# Tuning a minibinder against a Trm112 family protein

The starting design is a helical, 78-residue minibinder that rests two of its helices against a Trm112 family protein from the TACK group of archaea.

Target sequence: MRYRLMDVLACPICKSFPLDLHVIREERREAKKVEGIKCELYCGFKRGYISELRDMDCSSCFGIEIEEAVIVCSKCGRWYPVLEGIPRMLPDELRSRKEDEDFISNFRDVLPREVLERGPVGKS

Starting design: PEEILKLFEKLPPDDALDVFAAYVSAHPGMSDSALRRMIAKLRRLFPEYYGKKKFKRSKRYAKKVKKKYKKYVKKLKQ

The two are predicted to dock like this:
């Protein structure tokens, strides 16, 4: 997953946009030229709306692959794991409590306080 | 659905695959035919990626989501 995905992600339950990204592990890749393709509304790398940002340098952003992270909806408090570079944006009825507990356990030392306080999103 | 297919045309392969995985996760009730259309579109747009690791991961995850949904719906009928 790259930072620019935050320009298109909304909470699957409450539809809030933008979502908060907390990176756990990222890897630098060779930057591929993506000139002419820019974020439209929100920059996940600078954590701000495009209309409010000056002098954006997207070259560093394009060279980063996010392998593990957590995406947090500030409106409803739900969180969504990024694992193996895939954002797992599952609605409540498909969330597993066991899988959510495993994610929290694996990353407890690096997860944001709001995720630890919220706990597992899945109920069974 | 037609809007997501158009979005794939504007994105690099890696970003399009991420959007695909996120969309399927958020819409697990989408039809099997709609899922096949998305996979076929991505394959057509990015033929050099079809056998690549990320394409395989994203497709496998999307199918796993659909399987989870079918199992969930089956439980509701009990």
């Amino acid at each position: 997953m790259r930072y620019r995905l935050m320009d298109v992600l909304a909470c699957p339950i409450c539809k809030s946009f933008p979502l908060d990204l907390h990176v756990i592990r990222e890897e630098r890749r060779e930057a591929k030229k993506v000139e002419g393709i820019k974020c439209e509304l929100y920059c996940g790398f600078k954590r701000g709306y495009i209309s409010e940002l000056r002098d954006m340098d997207c070259s560093s952003c394009f060279g980063i692959e996010i392998e593990e992270a957590v995406i947090v909806c500030s409106k409803c408090g739900r969180w969504y794991p990024v694992l193996e570079g895939i954002p797992r944006m599952l609605p409540d009825e498909l969330r597993s409590r066991k899988e959510d507990e495993d994610f929290i356990s694996n990353f407890r030392d690096v997860l944001p306080r709001e995720v630890l306080e919220r706990g597992p999103v899945g109920k069974s | 659905p037609e809007e997501i297919l158009k979005l794939f045309e504007k994105l690099p392969p890696d970003d399009a695959l991420d959007v695909f995985a996120a969309y399927v996760s958020a819409h697990p009730g989408m039809s099997d035919s709609a899922l096949r259309r998305m996979i076929a579109k991505l394959r057509r747009l990015f033929p050099e990626y079809y056998g690549k690791k990320k394409f395989k991961r994203s497709k496998r995850y999307a199918k796993k989501v659909k399987k989870k949904y079918k199992k969930y719906v089956k439980k509701l009928k009990q």

Binder helix 2 brings acidic side chains to the target's N-terminal region: D14 and D15 form salt bridges with target R2 and R4, respectively, and D18 lies against target M1 and L5. Further along, S25 meets target M89. In the flanking loops, binder P12 touches target I37, and P28 touches target P91 and L94.

Helix 4 lays Y61 on target I86 and R88, V65 on target L90, and Y72 on target E93 and L94. Its lysines K54 and K68 pair with target E65 and E99.

Every complex here is a computed model, and every outcome is a prediction drawn from such models rather than a measurement. Mutations are always in the binder, and each trial is built on and compared with the running best.

## Trial 1

What does K77N do near the end of helix 4?

Result: Predicted affinity rises, and K77N is carried forward. Neither lysine nor asparagine keeps a contact with the target here. Elsewhere, binder R57 gains a hydrogen bond to the backbone of target E84 and settles against target E84 and I86, while P28 loses target P91. The benefit seems indirect, and the contacts do not show how it arises.

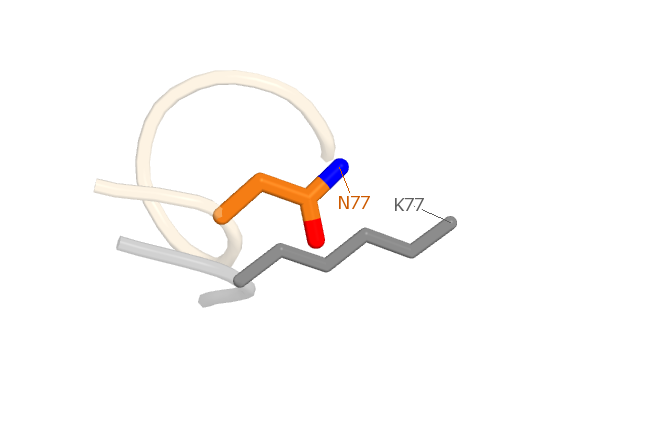
K77N has no target residue near enough to draw; close-ups show the old side chain in gray, the new one in orange and target residues in blue. The close-ups each come from a single predicted structure, whose polar contacts are dashed; a bond that most other predictions lack is treated as absent in the text.

## Trial 2

What happens when A21Y puts an aromatic ring on helix 2?

Result: Predicted affinity falls sharply. Alanine rests on target P87. Tyrosine keeps that contact and adds target I86, and binder P28 regains target P91. These additions do not explain the loss, though a bulky ring may be hard to accommodate so close to the target's loop.

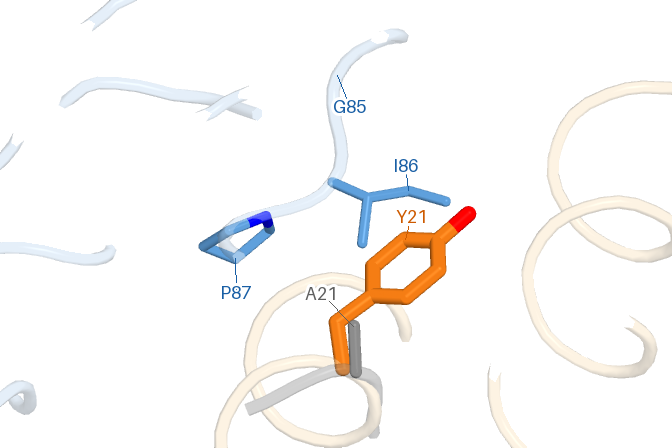
A21Y beside target G85, I86 and P87.

## Trial 3

How does helix 2 respond to D14P?

Result: The mutation is predicted to be severely damaging. Aspartate forms a salt bridge with target R2, whereas proline makes no lasting contact. The binder shifts, with D18 losing target M1 and a hydrogen bond to the backbone of target R2, and S25 losing target L90. The charge pair probably helps hold this helix in position.

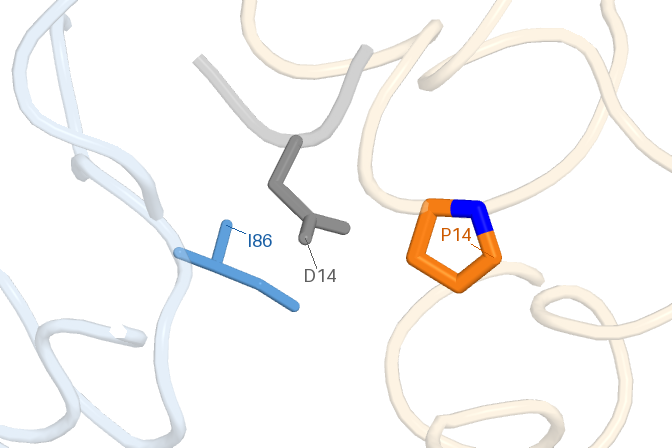
D14P near target I86, with the old binder superimposed on the new pose.

## Trial 4

What follows from K10Y+L11E+S25F+P28W, in and around helix 2?

Result: The set is computed to be highly unfavorable, and the binder cannot be placed with confidence. Beforehand, K10 and L11 only graze target I37 and R4, while S25 lies against target M89 and L90, and P28 against target L94. Large rings at 25 and 28 may crowd this surface, but no single mutation can be blamed.

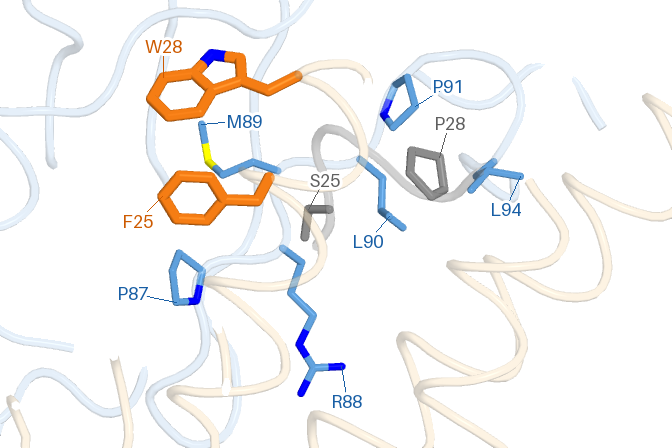
S25F+P28W overlaid on the earlier pose, with target P87 through P91 and L94.

## Trial 5

How does S25E+A26Y+Y61F+Y72R, spanning both interface helices, fare?

Result: Predicted affinity decreases steeply, with no reliable binding pose. In the running best, S25 and, marginally, A26 meet target M89, Y61 covers target I86 and R88, and Y72 covers target E93 and L94. New charges beside nonpolar target side chains could be costly, although the four effects cannot be separated.

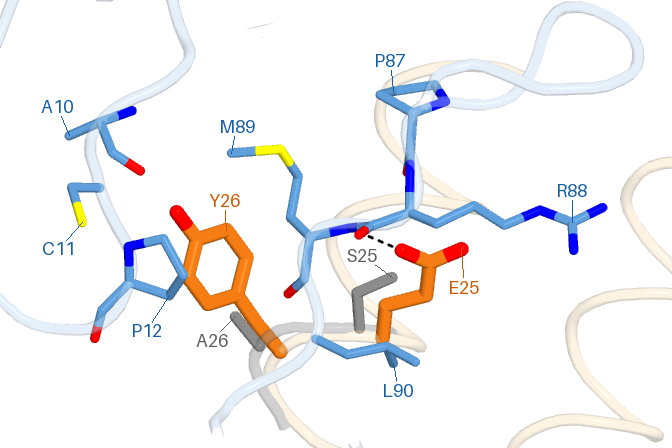
S25E+A26Y with target A10 through P12 and P87 through L90.

## Trial 6

What is the effect of R57V on helix 4?

Result: It is predicted to be very damaging, leaving the binder's placement uncertain. Arginine pairs with target E67, hydrogen-bonds to the backbone of target E84, and lies along target E84 and I86. Valine has neither the reach nor the polar tip for this, and it suits helices less well, which plausibly accounts for the loss.

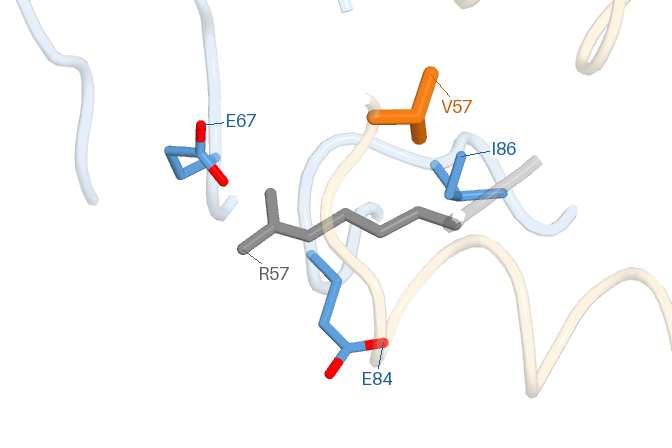
R57V overlaid on the earlier pose, with target E67, E84 and I86.

## Trial 7

What does Y61K, exchanging a ring for a charge on helix 4, change?

Result: Predicted affinity falls a long way, and no dependable pose emerges. Tyrosine offers a broad surface to target I86 and R88. Lysine removes that surface and would bring a positive charge near the target's arginine, so lost packing and repulsion may both contribute.

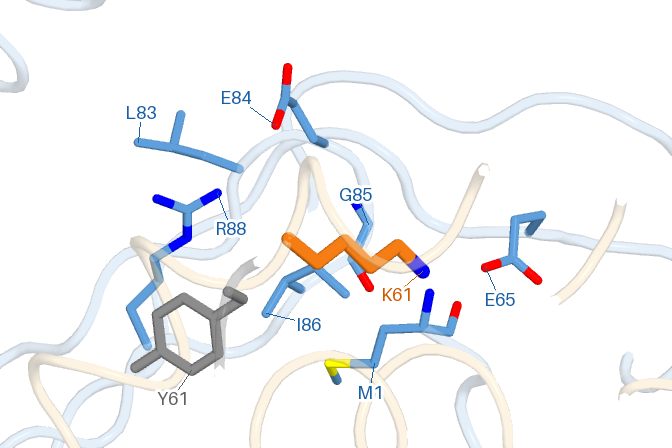
Y61K overlaid on the earlier pose, with target residues including I86 and R88.

## Trial 8

Where does A21G+S25V+E48Q+Y72L leave the design?

Result: The combination is computed to be strongly unfavorable, with no well-defined complex. It alters three contact points: A21 on target P87, S25 on target M89 and L90, and Y72 on target E93 and L94. Binder loop residue E48 has no regular partner on the target. Glycine may loosen helix 2, but its share of the loss is unknown.

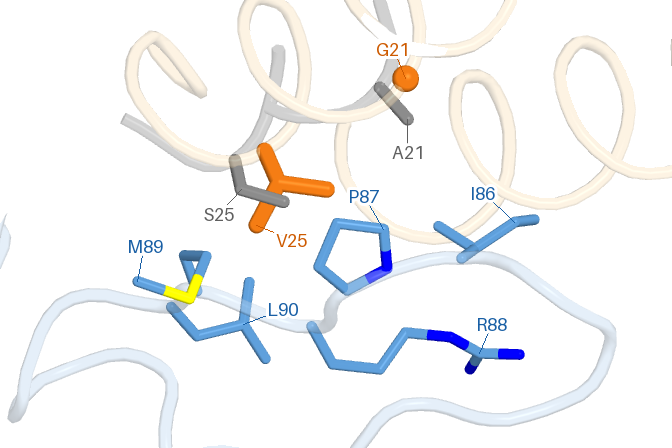
A21G+S25V beside target I86 through L90.

## Trial 9

What does K10F do on helix 1?

Result: It is predicted to be tolerated, with essentially no change, and is not carried forward. Lysine only brushes target I37, and phenylalanine finds no persistent contact. This position appears to contribute little to the interface.

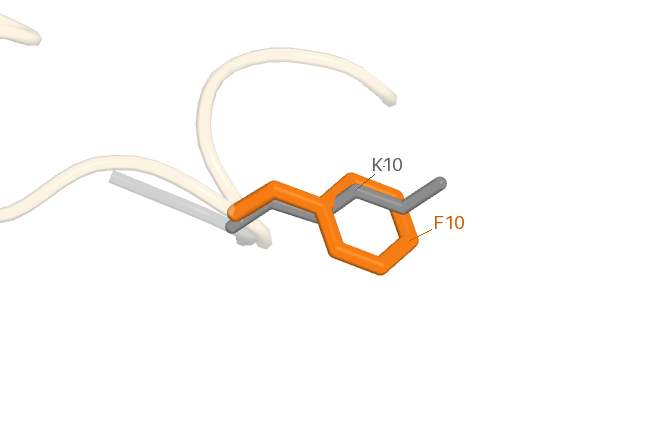
K10F, with no target residue close enough to show.

## Trial 10

How do the polar replacements D14Q+E48Q+R60N+Y61S perform?

Result: Predicted affinity decreases greatly, and the binder has no trustworthy placement. E48 and R60 hold no stable target contacts beforehand. Removing the charge that D14 offers target R2 and the ring that Y61 offers target I86 and R88 is the likelier cause, given the single mutations at those positions.

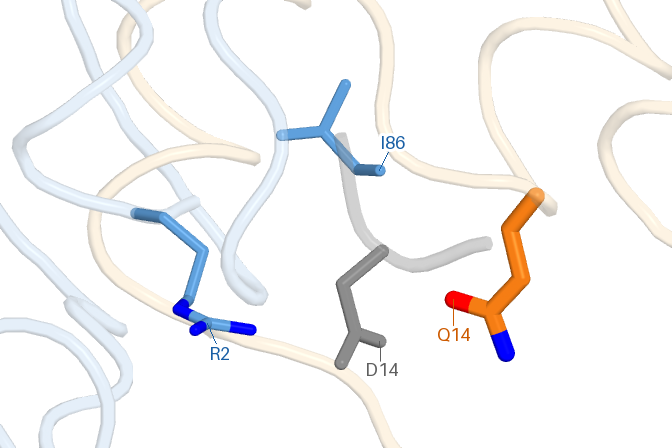
D14Q overlaid on the earlier pose, with target R2 and I86.

## Trial 11

What comes of K10M+D15N+R60M+K68R, which replaces four charged residues?

Result: The set is predicted to be highly damaging, with the pose left unresolved. K10 and R60 have little or no target contact, but D15 pairs with target R4, and K68 pairs with target E99 while touching target L90. Asparagine removes one charge, and arginine reshapes the other. Either could matter, and this trial does not isolate them.

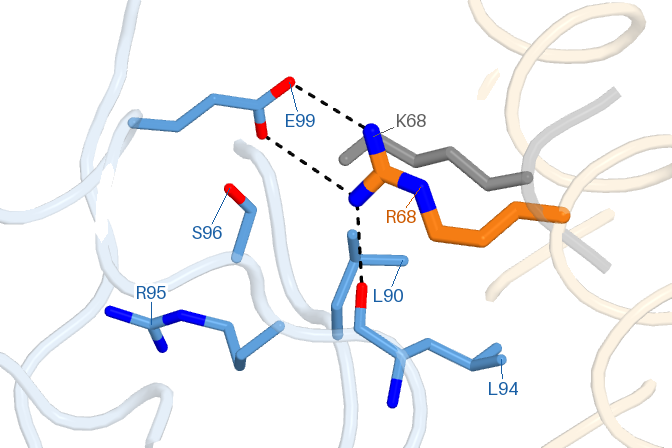
K68R among target L90, L94, R95, S96 and E99.

## Trial 12

What happens with D14A, a small, helix-friendly replacement?

Result: Predicted affinity falls steeply, and no convincing pose is found. Alanine cannot reproduce aspartate's salt bridge with target R2. Because it lacks proline's backbone constraints, the missing carboxylate is the simplest explanation for both mutations.

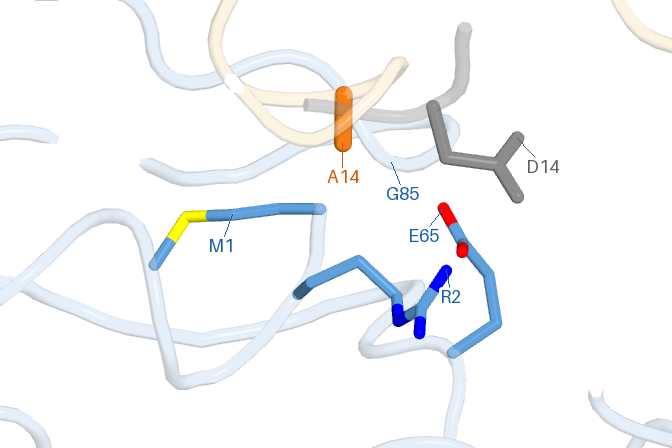
D14A overlaid on the earlier pose, with target M1, R2, E65 and G85.

## Trial 13

How does S25V behave on its own?

Result: It is computed to be unfavorable. Valine touches target M89 and L90 just as serine does. Elsewhere, binder K54 gains packing against target E65, and R57 loses target I86. The contacts give no clear cause, though a branched side chain may fit this part of helix 2 less well despite its nonpolar neighbors.

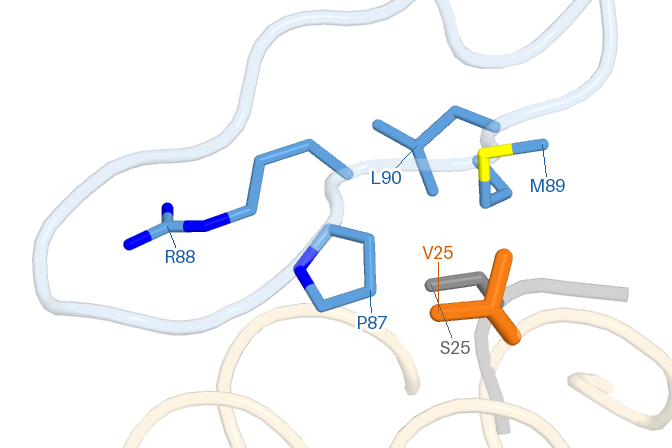
S25V beside target P87, R88, M89 and L90.

## Trial 14

What does P12D+A21Q+L45A+Y61F do to the complex?

Result: Predicted affinity decreases markedly, and the binder's position becomes unclear. Polar side chains replace binder P12, which touches target V34 and I37, and A21, which touches target P87. That may be a poor match for nonpolar partners. However, Y61 also loses its hydroxyl, and L45A, off the interface in helix 3, could disturb the binder's fold.

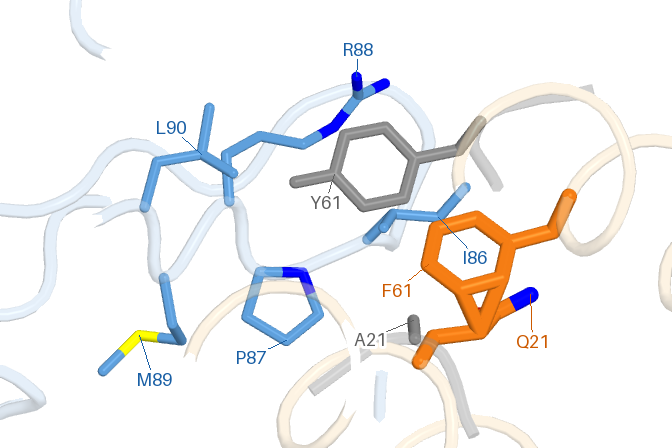
A21Q+Y61F around target I86 through L90.

## Trial 15

What happens when S58Y puts an aromatic ring on helix 4?

Result: The mutation is predicted to be advantageous and joins K77N in the running best. Serine scarcely reaches target I86, whereas tyrosine rests against it and hydrogen-bonds to the backbone of target G85. Binder P28 also regains target P91. Meanwhile, R57 loses its salt bridge with target E67 and its packing against target E84, and K68 loses target L90. A ring with a polar tip apparently suits this loop well enough to outweigh those losses.

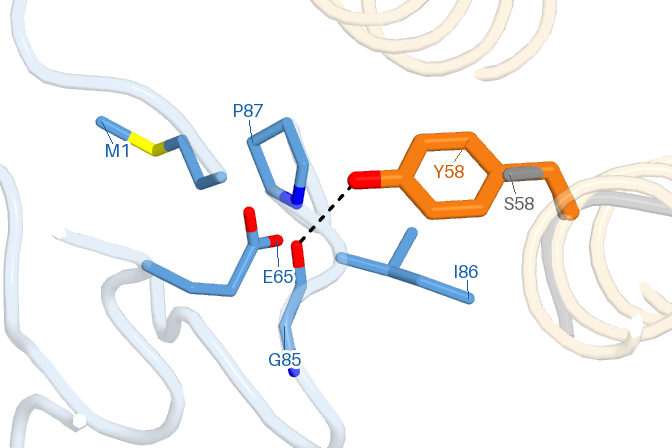
S58Y with target G85, I86 and P87, alongside target M1 and E65.

## Trial 16

How does the design take D14Y on helix 2?

Result: Predicted affinity falls. Tyrosine only skims target R2 and E65, so the salt bridge with target R2 disappears. Binder D15 also loses its bridge with target R4, and P28 loses target P91. Two like-charge encounters are relieved, D14 with target E65 and K54 with target R2, but that seems insufficient compensation.

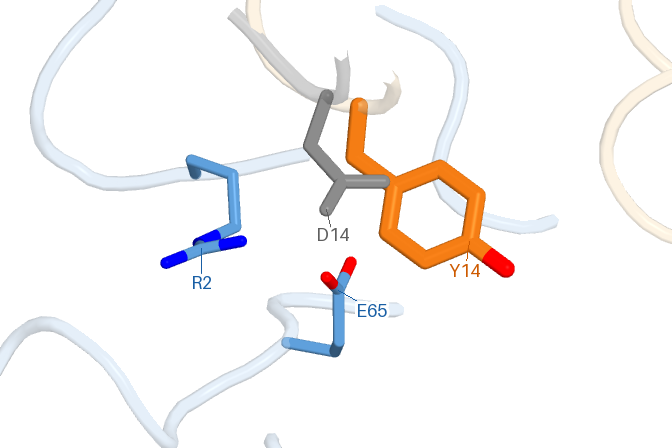
D14Y near target R2 and E65.

## Trial 17

What is the effect of P12L+Y50A+K63H+K67R, in the loops and helix 4?

Result: The combination is computed to be favorable and becomes the running best. Leucine at 12 keeps proline's contact with target I37 and adds target F62, while binder positions 50, 63 and 67 make no sustained target contact before or after. Broader hydrophobic packing is a plausible reason, but the gain belongs to the four mutations together.

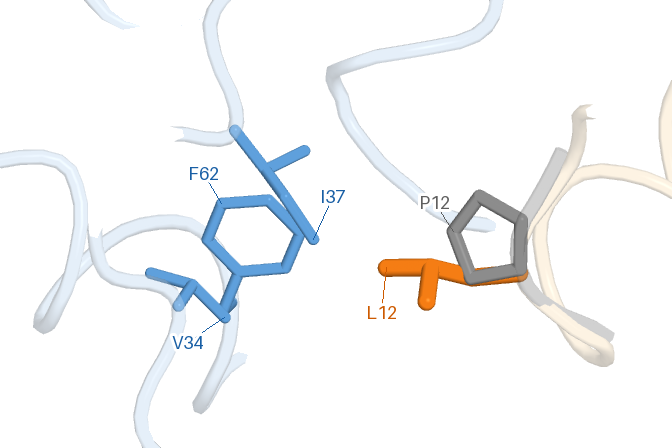
P12L beside target V34, I37 and F62.

## The final design

The overall best carries P12L+Y50A+S58Y+K63H+K67R+K77N. Its predicted affinity is far above that of the starting design, and its interface is modeled with confidence.

Final sequence: PEEILKLFEKLLPDDALDVFAAYVSAHPGMSDSALRRMIAKLRRLFPEYAGKKKFKRYKRYAHKVKRKYKKYVKKLNQ

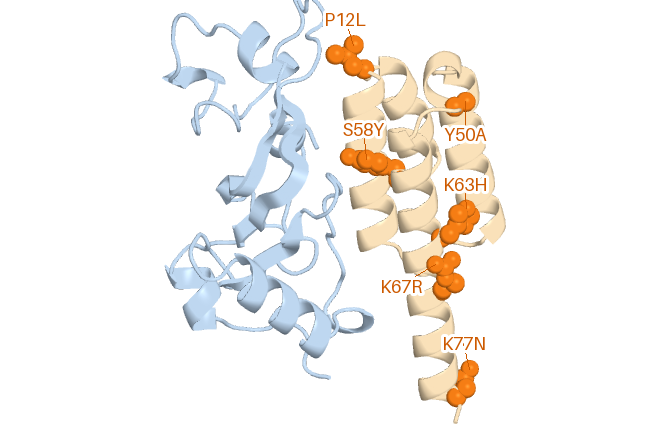
The whole final complex, with the target in pale blue, the binder in pale orange and side chains that differ from the start as orange spheres.

## What does this target want from a binder?

On helix 2, the predictions favor acidic side chains facing the target's basic N-terminal region. The evidence is strongest for D14 opposite target R2, supported by D15 at target R4 and D18 at target M1, R2 and L5. Small residues are preferred further along, with A21 against target P87 and S25 against target M89 and L90.

On helix 4, they favor long or aromatic side chains along the target loop from E84 to R88. R57 and Y58 hydrogen-bond to its backbone, and Y58 and Y61 cover target I86. Binder K54 and K68 supply salt bridges, V65 and Y72 extend the packing, and L12 in the loop meets target I37 and F62, although none of these five is tested alone.

The predictions argue against removing the charge at 14, enlarging 21 or 25, shortening 57 to valine, or trading the ring at 61 for lysine. Extra contact alone is a poor guide: tyrosine reaches target I86 from either 21 or 58, yet predicted affinity increases only at 58.